Scientist: The target is a toxin from Cyclobacteriaceae: MGDYKLSNAAKRDLSSIYEFGIETFGIHQARIYLNKLHKAFLILAENRELGHDVSEFAEGLRRYIFDSHAIFYLPIDSGVFIVRVLGQQMDYKKHIK

The starting antibody Fv, numbered sequentially along each chain, is: VH: EVQLLESGGGLVQPGGSLRLSCAASGFTISKSTMTWVRQAPGKGLEWVSSISKKGGKTYYADSVKGRFTISRDNSKNTLYLQMNSLRAEDTAVYYCAKGLSSSSSPTSRDLWGRGTLVTVSS VL: DIQMTQSPSSLSASVGDRVTITCRASQSVDPFLNWYQQKPGKAPKLLIYAEEVRGSGVPSRFSGSGSGTDFTLTISSLQPEDFATYYCQQFNSKPYTFGQGTKLEIK

Predicted structure:
């Protein structure tokens, strides 16, 4: 079915989210949250239009709000390419540039 | 079967005007950002202009801003480029291109026309 | 405007060679970087989308990599049909600038 790929920046974002989760909520909650993000990526791979069109940041870019994060992704033939996973309060223009 | 076809190119004097058309067949342009890219003879590619799916947002390279107007008629499945105040530096093959596909049509990313030559010369 | 500088401007290589073409951006565009192939008299064809995603029907010998400002297109085993000019293009911010091109000649 649809699949997802992670950009290098998204991999770093997930690592930071995991480390923050461990420090703040403990390892069990951090692992649960990463699993929820994985499931969200699979849902986007199956439903590429779920996110909001944010082409003002980059052509074709979409944003899907999940819990406390925004998932930025590009639709691809095999599913989705996850570009960034940013906290909702972050300045997206600054961090996507 | 699926194609973009540019027309309207030709020879024009500096200061003149031309209108390029790009007719799509085998698919509808209404779901895609559309783009003009040009290539001067023997030179590289230059992005010229893009237009959103419904036409509400248009974007231009600084080199053509104020002189060129991109537009689309989704009912005629056609993209346009109105070129005014033409200069020698506008001489190029002009390609129309389908933008990166919308998530509702996740197939081949690229579709380009064959190009139409615009020559601006005395 | 984000400037895109390709290297080398041209190169010659033999069938079977590994070829590397680089593209440097004046500021970060990661991962919003495409690679195109253009043969003489033809329109460009997308090879690599968003740094590393191969376009539809593109042979697996083509791969893209990079980060930040530095990007690479690799052809792992050069074939005669790979004679062409290659362009990178950023789509991080308008204007969506192209590199100046790299002409690849087959010996």
């Amino acid at each position: 079915m649809g699949d997802y790929k992670l950009s290098n920046a998204a991999k770093r974002d997930l690592s930071s989210i995991y480390e923050f989760g461990i420090e703040t909520f403990g390892i069990h909650q951090a692992r649960i949250y990463l699993n929820k993000l994985h499931k969200a990526f699979l849902i986007l791979a199956e439903n590429r239009e779920l996110g909001h069109d944010v082409s003002e940041f980059a052509e074709g870019l979409r944003r899907y709000i999940f819990d406390s994060h925004a998932i930025f992704y590009l639709p691809i033939d095999s599913g989705v390419f996850i570009v960034r996973v940013l906290g909702q309060q972050m300045d997206y223009k600054k961090h996507i540039k | 079967e699926v194609q973009l076809l540019e027309s309207g190119g030709g020879l024009v004097q500096p200061g003149g005007s031309l209108r390029l058309s790009c007719a799509a067949s085998g698919f509808t342009i209404s779901k895609s950002t559309m783009t003009w890219v040009r290539q001067a003879p023997g030179k590289g590619l230059e992005w010229v202009s893009s237009i959103s799916k419904k036409g509400g947002k248009t974007y231009y390279a600084d080199s053509v801003k104020g002189r060129f107007t991109i537009s689309r008629d989704n009912s005629k499945n056609t993209l346009y480029l109105q070129m005014n105040s033409l200069r020698a530096e506008d001489t190029a093959v002009y390609y129309c291109a389908k933008g990166l596909s919308s998530s509702s049509s996740p197939t081949s990313r690229d579709l380009w026309g064959r190009g139409t030559l615009v020559t601006v010369s005395s | 405007d984000i400037q895109m500088t390709q290297s080398p401007s041209s190169l010659s290589a033999s069938v079977g060679d590994r070829v590397t073409i680089t593209c440097r951006a004046s500021q970060s565009v990661d991962p919003f970087l495409n690679w195109y192939q253009q043969k003489p008299g033809k329109a460009p064809k997308l090879l690599i989308y968003a740094e590393e995603v191969r376009g539809s029907g593109v042979p697996s010998r083509f791969s893209g990599s990079g980060s930040g400002t530095d990007f690479t297109l690799t052809i792992s085993s050069l074939q005669p049909e790979d004679f062409a000019t290659y362009y990178c293009q950023q789509f991080n911010s308008k204007p969506y600038t192209f590199g100046q091109g790299t002409k690849l000649e087959i010996k």

Colleague: The structures and binding outcomes are all predictions, with no affinity measurements behind them.

Scientist: Take VH S102P + VL D30G + VL E52Q. VH S102 has no steady contact, VL D30 grazes toxin R12 and I96, and VL E52 salt-bridges to toxin K5 and packs on F81. What happens to the favourability of binding?

Colleague: It's predicted to rise sharply, making this the baseline. VL Q52 keeps toxin F81 without the salt bridge, VL G30 brushes K97, and VH P102 stays out of contact. Hydrogen bonds appear from VH T33 to toxin E59 and VL N92 to toxin K97. Shedding two acids may suit a site containing several, but no mutation gets individual credit.

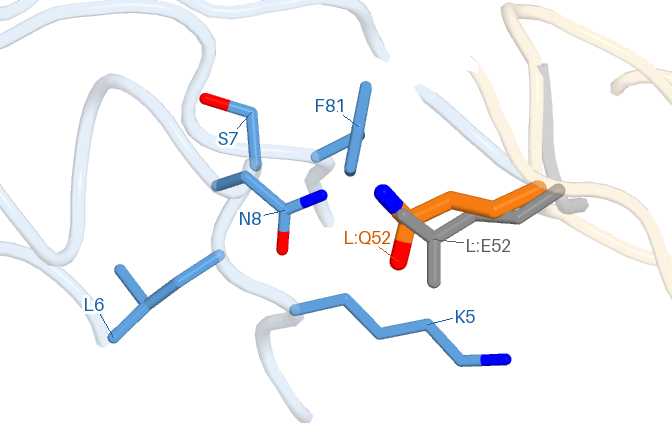
VL E52Q near toxin K5 and F81, with the old side chain gray, the new one orange and the toxin's residues blue. These views use one predicted model apiece and draw its polar contacts as dashes; the text follows the consensus of the predictions, so the two can differ.

Scientist: Is VH S104R + VL F32S an upgrade? VH S104 has no steady contact, while VL F32 packs against toxin A58, L61, L74, V83 and I96.

Colleague: No, it's a large predicted downgrade, with no reliable pose. Serine probably cannot cover that hydrophobic patch, though the arginine may contribute.

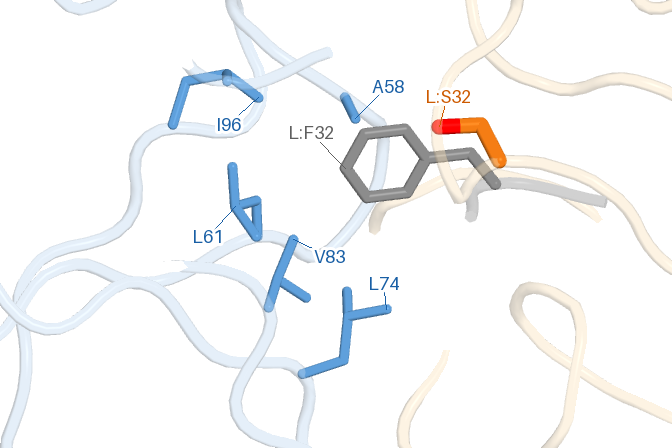
VL F32S, overlaid on the earlier pose, beside toxin A58, L61, L74, V83 and I96.

Scientist: Is VL P31G + F32D + Y49F better, worse or the same? VL F32 occupies that patch, P31 rests on toxin F81 and V83, and Y49 on toxin L74 and I76.

Colleague: Much worse in the prediction, and the pose is uncertain. Burying aspartate among hydrophobic side chains is a likely cost, but the mutations aren't separated.

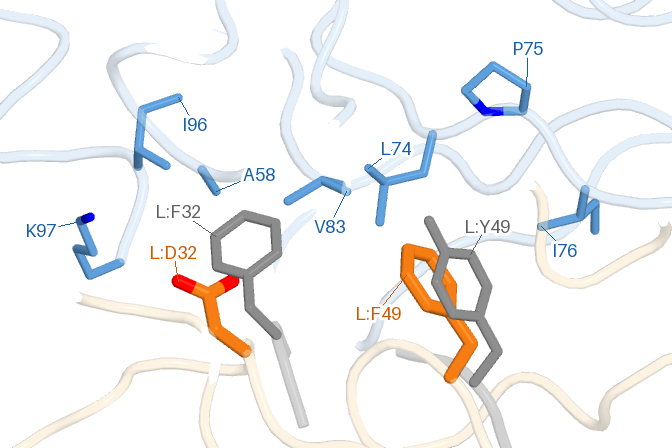
VL F32D and Y49F, overlaid on the earlier pose, near toxin A58, L74, I76, V83 and I96.

Scientist: VL N92 hydrogen-bonds to toxin K97 and packs against it. True or false: VL N92L would favor binding.

Colleague: True, as modelled, and it becomes the baseline. Leucine keeps the packing without the hydrogen bond, and VH S108 gains one to the backbone of toxin D77. Leucine may suit lysine's hydrocarbon stem, and exposed hydrogen bonds are often worth little.

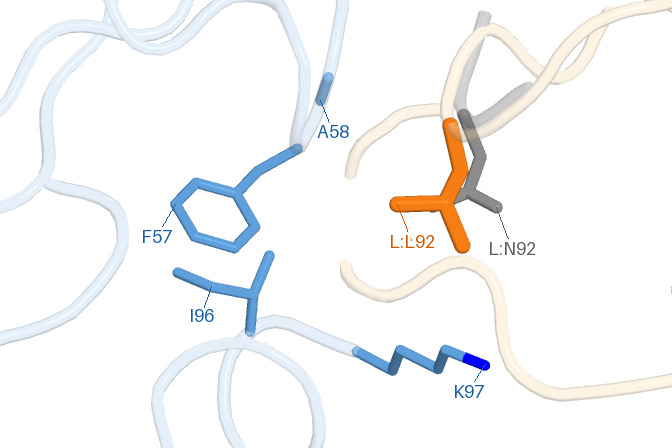
VL N92L near toxin F57, A58, I96 and K97.

Scientist: Is VL V29I + P31V neutral? VL V29 has no steady contact, and P31 lies against toxin F81 and V83.

Colleague: No, it's predicted to be beneficial, and both carry forward. VL V31 keeps the same partners, while I29 just reaches toxin K97. Valine may fit the nonpolar surface better, or isoleucine may support the loop.

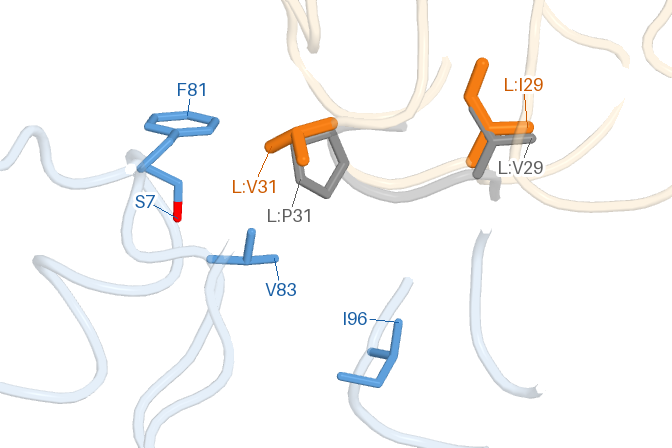
VL P31V and V29I near toxin F81, V83 and I96.

Scientist: How does VL S28G + F32L affect binding? VL S28 skims toxin K97, and F32 packs on toxin A58, L61, L74 and I96.

Colleague: Its computed favourability falls steeply, with no dependable pose. Leucine may lack the ring's breadth, and glycine could loosen the loop.

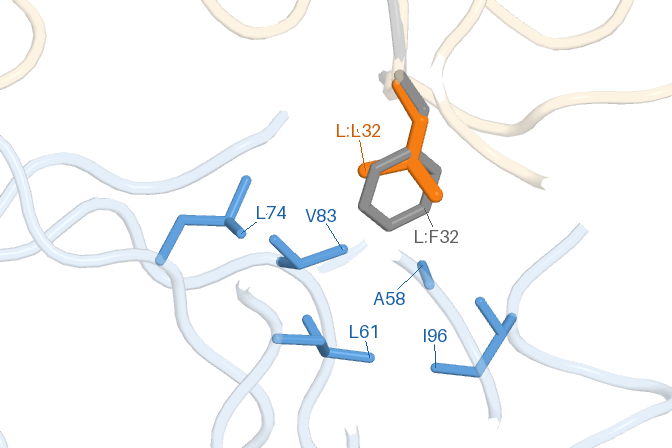
VL F32L beside toxin A58, L61, L74, V83 and I96.

Scientist: Neither VH K31 nor VH P102 makes steady contact. Is VH K31S + P102S an upgrade?

Colleague: Yes, a predicted upgrade and the new baseline, with serine restored at VH 102. Neither serine holds a contact, though VL Y96 gains packing on toxin E59. Direct contacts don't explain this one.

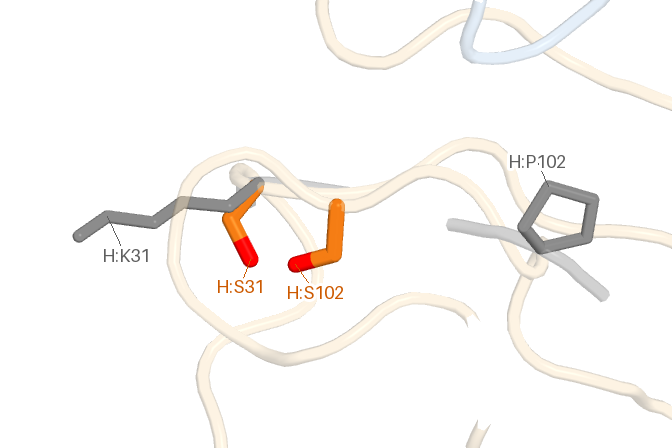
VH P102S and K31S, with the old binder overlaid on the new pose and no toxin residue near enough to draw.

Scientist: How does VH S108R + VL F32L compare with the baseline? VH S108 grazes toxin D77, and VL F32 covers its hydrophobic patch.

Colleague: It's predicted to be far worse. VH R108 packs on toxin D77 and VL L92 reaches F57, but VL L32 only brushes A58 and L74, and VL Y96 loses a hydrogen bond to E59. Both mutants containing VL F32L fall sharply, suggesting that hydrophobicity alone isn't enough there.

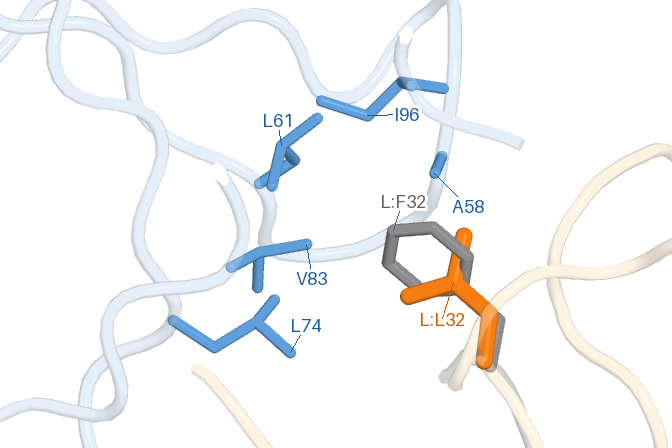
VL F32L near toxin A58, L61, L74, V83 and I96.

Scientist: VH T107 packs on toxin P75 and hydrogen-bonds to its backbone, while VL Q52 rests on toxin F81. True or false: VH T107R + VL Q52E would favor binding.

Colleague: False; it's expected to disfavor binding. VH R107 keeps the packing but loses the hydrogen bond. VL E52 retains toxin F81 and regains the K5 salt bridge, which may not repay the cost of stripping water from the charges. Either mutation could be responsible.

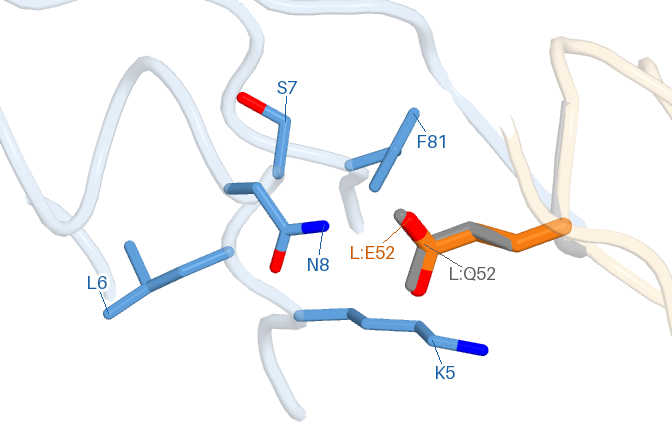
VL Q52E near toxin K5 and F81.

Scientist: Is VH S101N + VL Q52Y + VL L92W neutral? The old residues pack on toxin E59, F81 and K97, respectively.

Colleague: No, it's modelled as detrimental. VH N101 shifts to toxin G60. VL Y52 adds toxin K5 and L6, including a backbone hydrogen bond, and VL W92 spreads over toxin F57, A58, I96 and K97. VL E51 also bonds to the backbone of toxin N8. These extra contacts don't explain the decline; perhaps the bulk strains the fit.

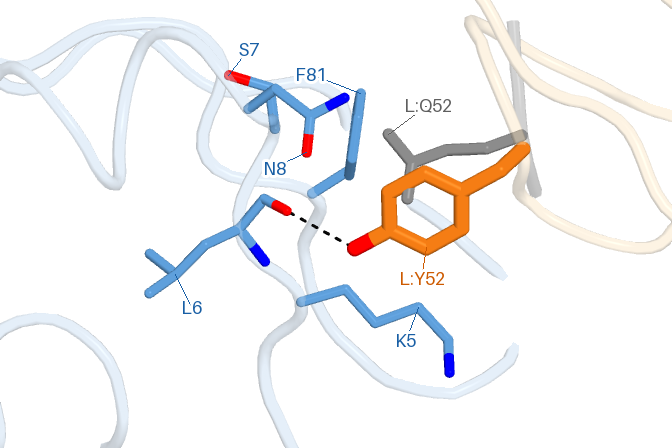
VL Q52Y near toxin K5, L6, N8 and F81.

Scientist: VL V31 sits on toxin F81 and V83. What does VL V31R do to binding?

Colleague: Predicted favourability drops greatly, and no convincing pose emerges. A long, charged side chain probably suits this nonpolar spot poorly, whereas compact proline and valine both fit.

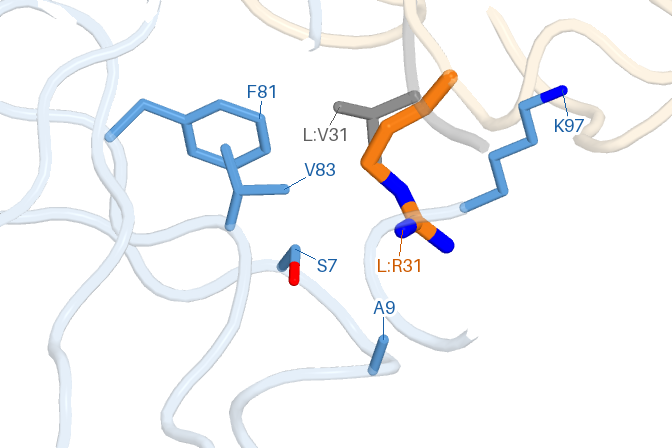
VL V31R near toxin F81, V83 and K97.

Scientist: Is VH P106T + T107N an upgrade? VH P106 packs on toxin D77, and T107 has its packing and hydrogen bond at toxin P75.

Colleague: No, it's a predicted sideways move, so the baseline stays. VH T106 has no steady contact, and N107 only grazes toxin D77. The original contacts appear dispensable.

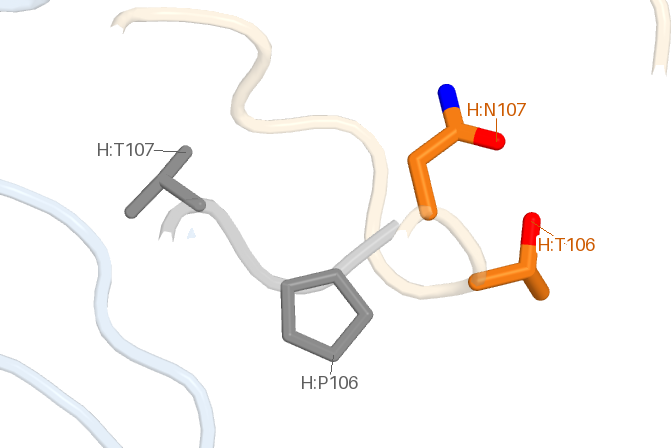
VH T107N and P106T, with the old binder overlaid on the new pose and no toxin residue within drawing range.

Scientist: Is VH S104G + VL G30L + VL F91Y better, worse or the same? VH S104 makes a backbone hydrogen bond to toxin E49. VL G30 brushes toxin I96 and K97, and VL F91 brushes E59 and L74.

Colleague: Far worse by prediction, without a trustworthy pose. Leucine might crowd the space glycine leaves, but any of these mutations could matter.

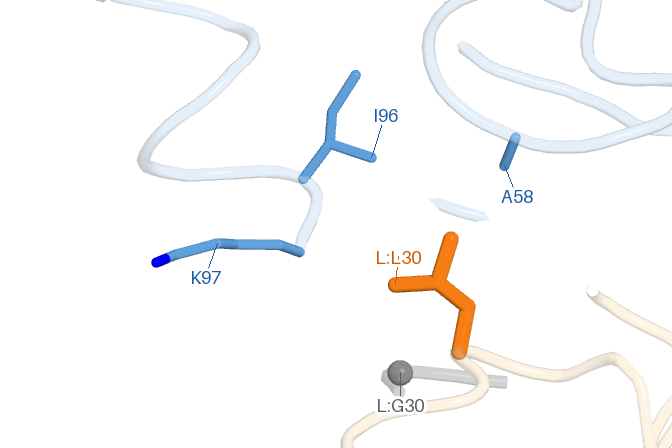
VL G30L near toxin A58, I96 and K97.

Scientist: True or false: VL F91Y alone, replacing that light touch on toxin E59 and L74, would favor binding.

Colleague: False; it's predicted to disfavor binding strongly. VL Y91 grazes only toxin E59. VH S102 gains contacts with toxin D53, G60 and R62, but VL F32 loses L61, VL Y49 loses L74, and VL Y96 loses its packing on E59. The added hydroxyl seems to disturb neighbouring packing, which could also account for the previous mutant.

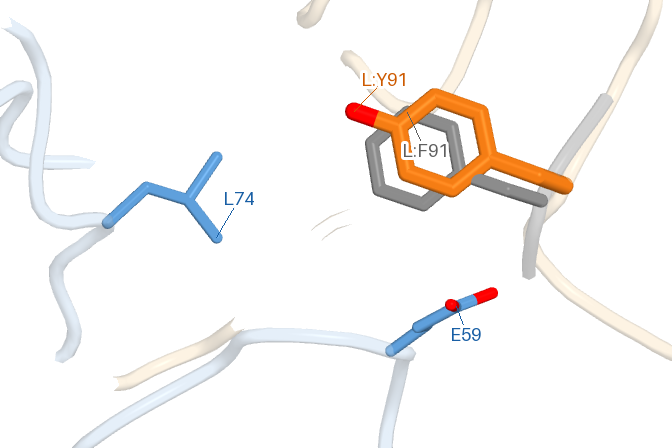
VL F91Y near toxin E59 and L74.

Scientist: Is VL Q52N + V53D neutral? Both old residues pack on toxin F81, and VL V53 also on I76.

Colleague: No, it's computed to be highly detrimental. VL N52 just touches toxin K5, while VL D53 salt-bridges to K5 and keeps I76. VL F91 gains packing on toxin E59. Both mutated residues leave toxin F81, which probably outweighs those gains.

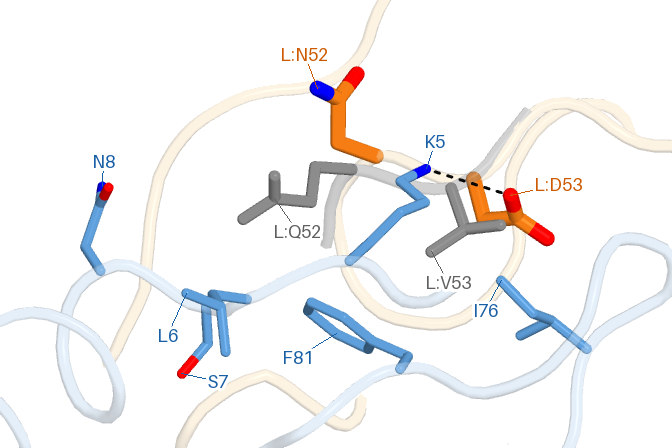
VL V53D and Q52N near toxin K5, I76 and F81.

Scientist: Which design comes out best?

Colleague: The one carrying VH K31S and VL V29I + D30G + P31V + E52Q + N92L, predicted to bind far better than the start: VH: EVQLLESGGGLVQPGGSLRLSCAASGFTISSSTMTWVRQAPGKGLEWVSSISKKGGKTYYADSVKGRFTISRDNSKNTLYLQMNSLRAEDTAVYYCAKGLSSSSSPTSRDLWGRGTLVTVSS VL: DIQMTQSPSSLSASVGDRVTITCRASQSIGVFLNWYQQKPGKAPKLLIYAEQVRGSGVPSRFSGSGSGTDFTLTISSLQPEDFATYYCQQFLSKPYTFGQGTKLEIK

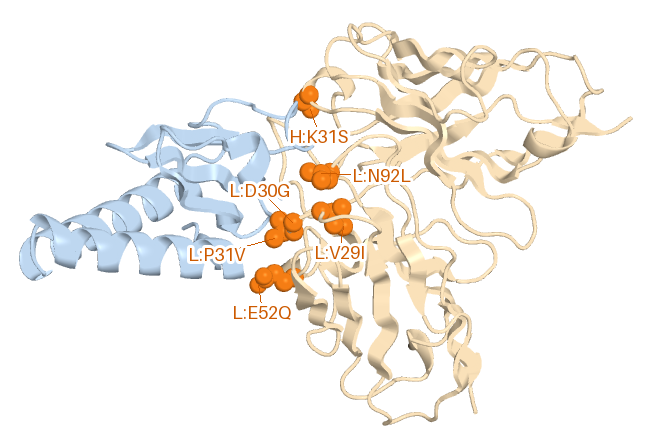
The final complex, with the toxin pale blue, the binder pale orange and side chains differing from the start as orange spheres.

Scientist: So what does this toxin want from a binder?

Colleague: The predictions favor close hydrophobic packing by VL. Keep phenylalanine at VL 32 against toxin A58, L61, L74 and I96, although it was never mutated alone. Keep compact nonpolar VL V31 on toxin F81 and V83, VL Y49 on L74 and I76, and VL A50, Q52 and V53 around F81. VL 91 prefers phenylalanine to tyrosine, and VL 92 prefers leucine to asparagine.

Polar contacts complete the modelled interface: VL Y96 with toxin E59, the VH S104 backbone with E49, and salt bridges from VH K53 to D53 and VH R109 to D77. VH 106 and 107 tolerate some change. Avoid putting charge on the hydrophobic patches, shrinking VL F32, or adding bulk and salt bridges to toxin K5 merely to make more contacts.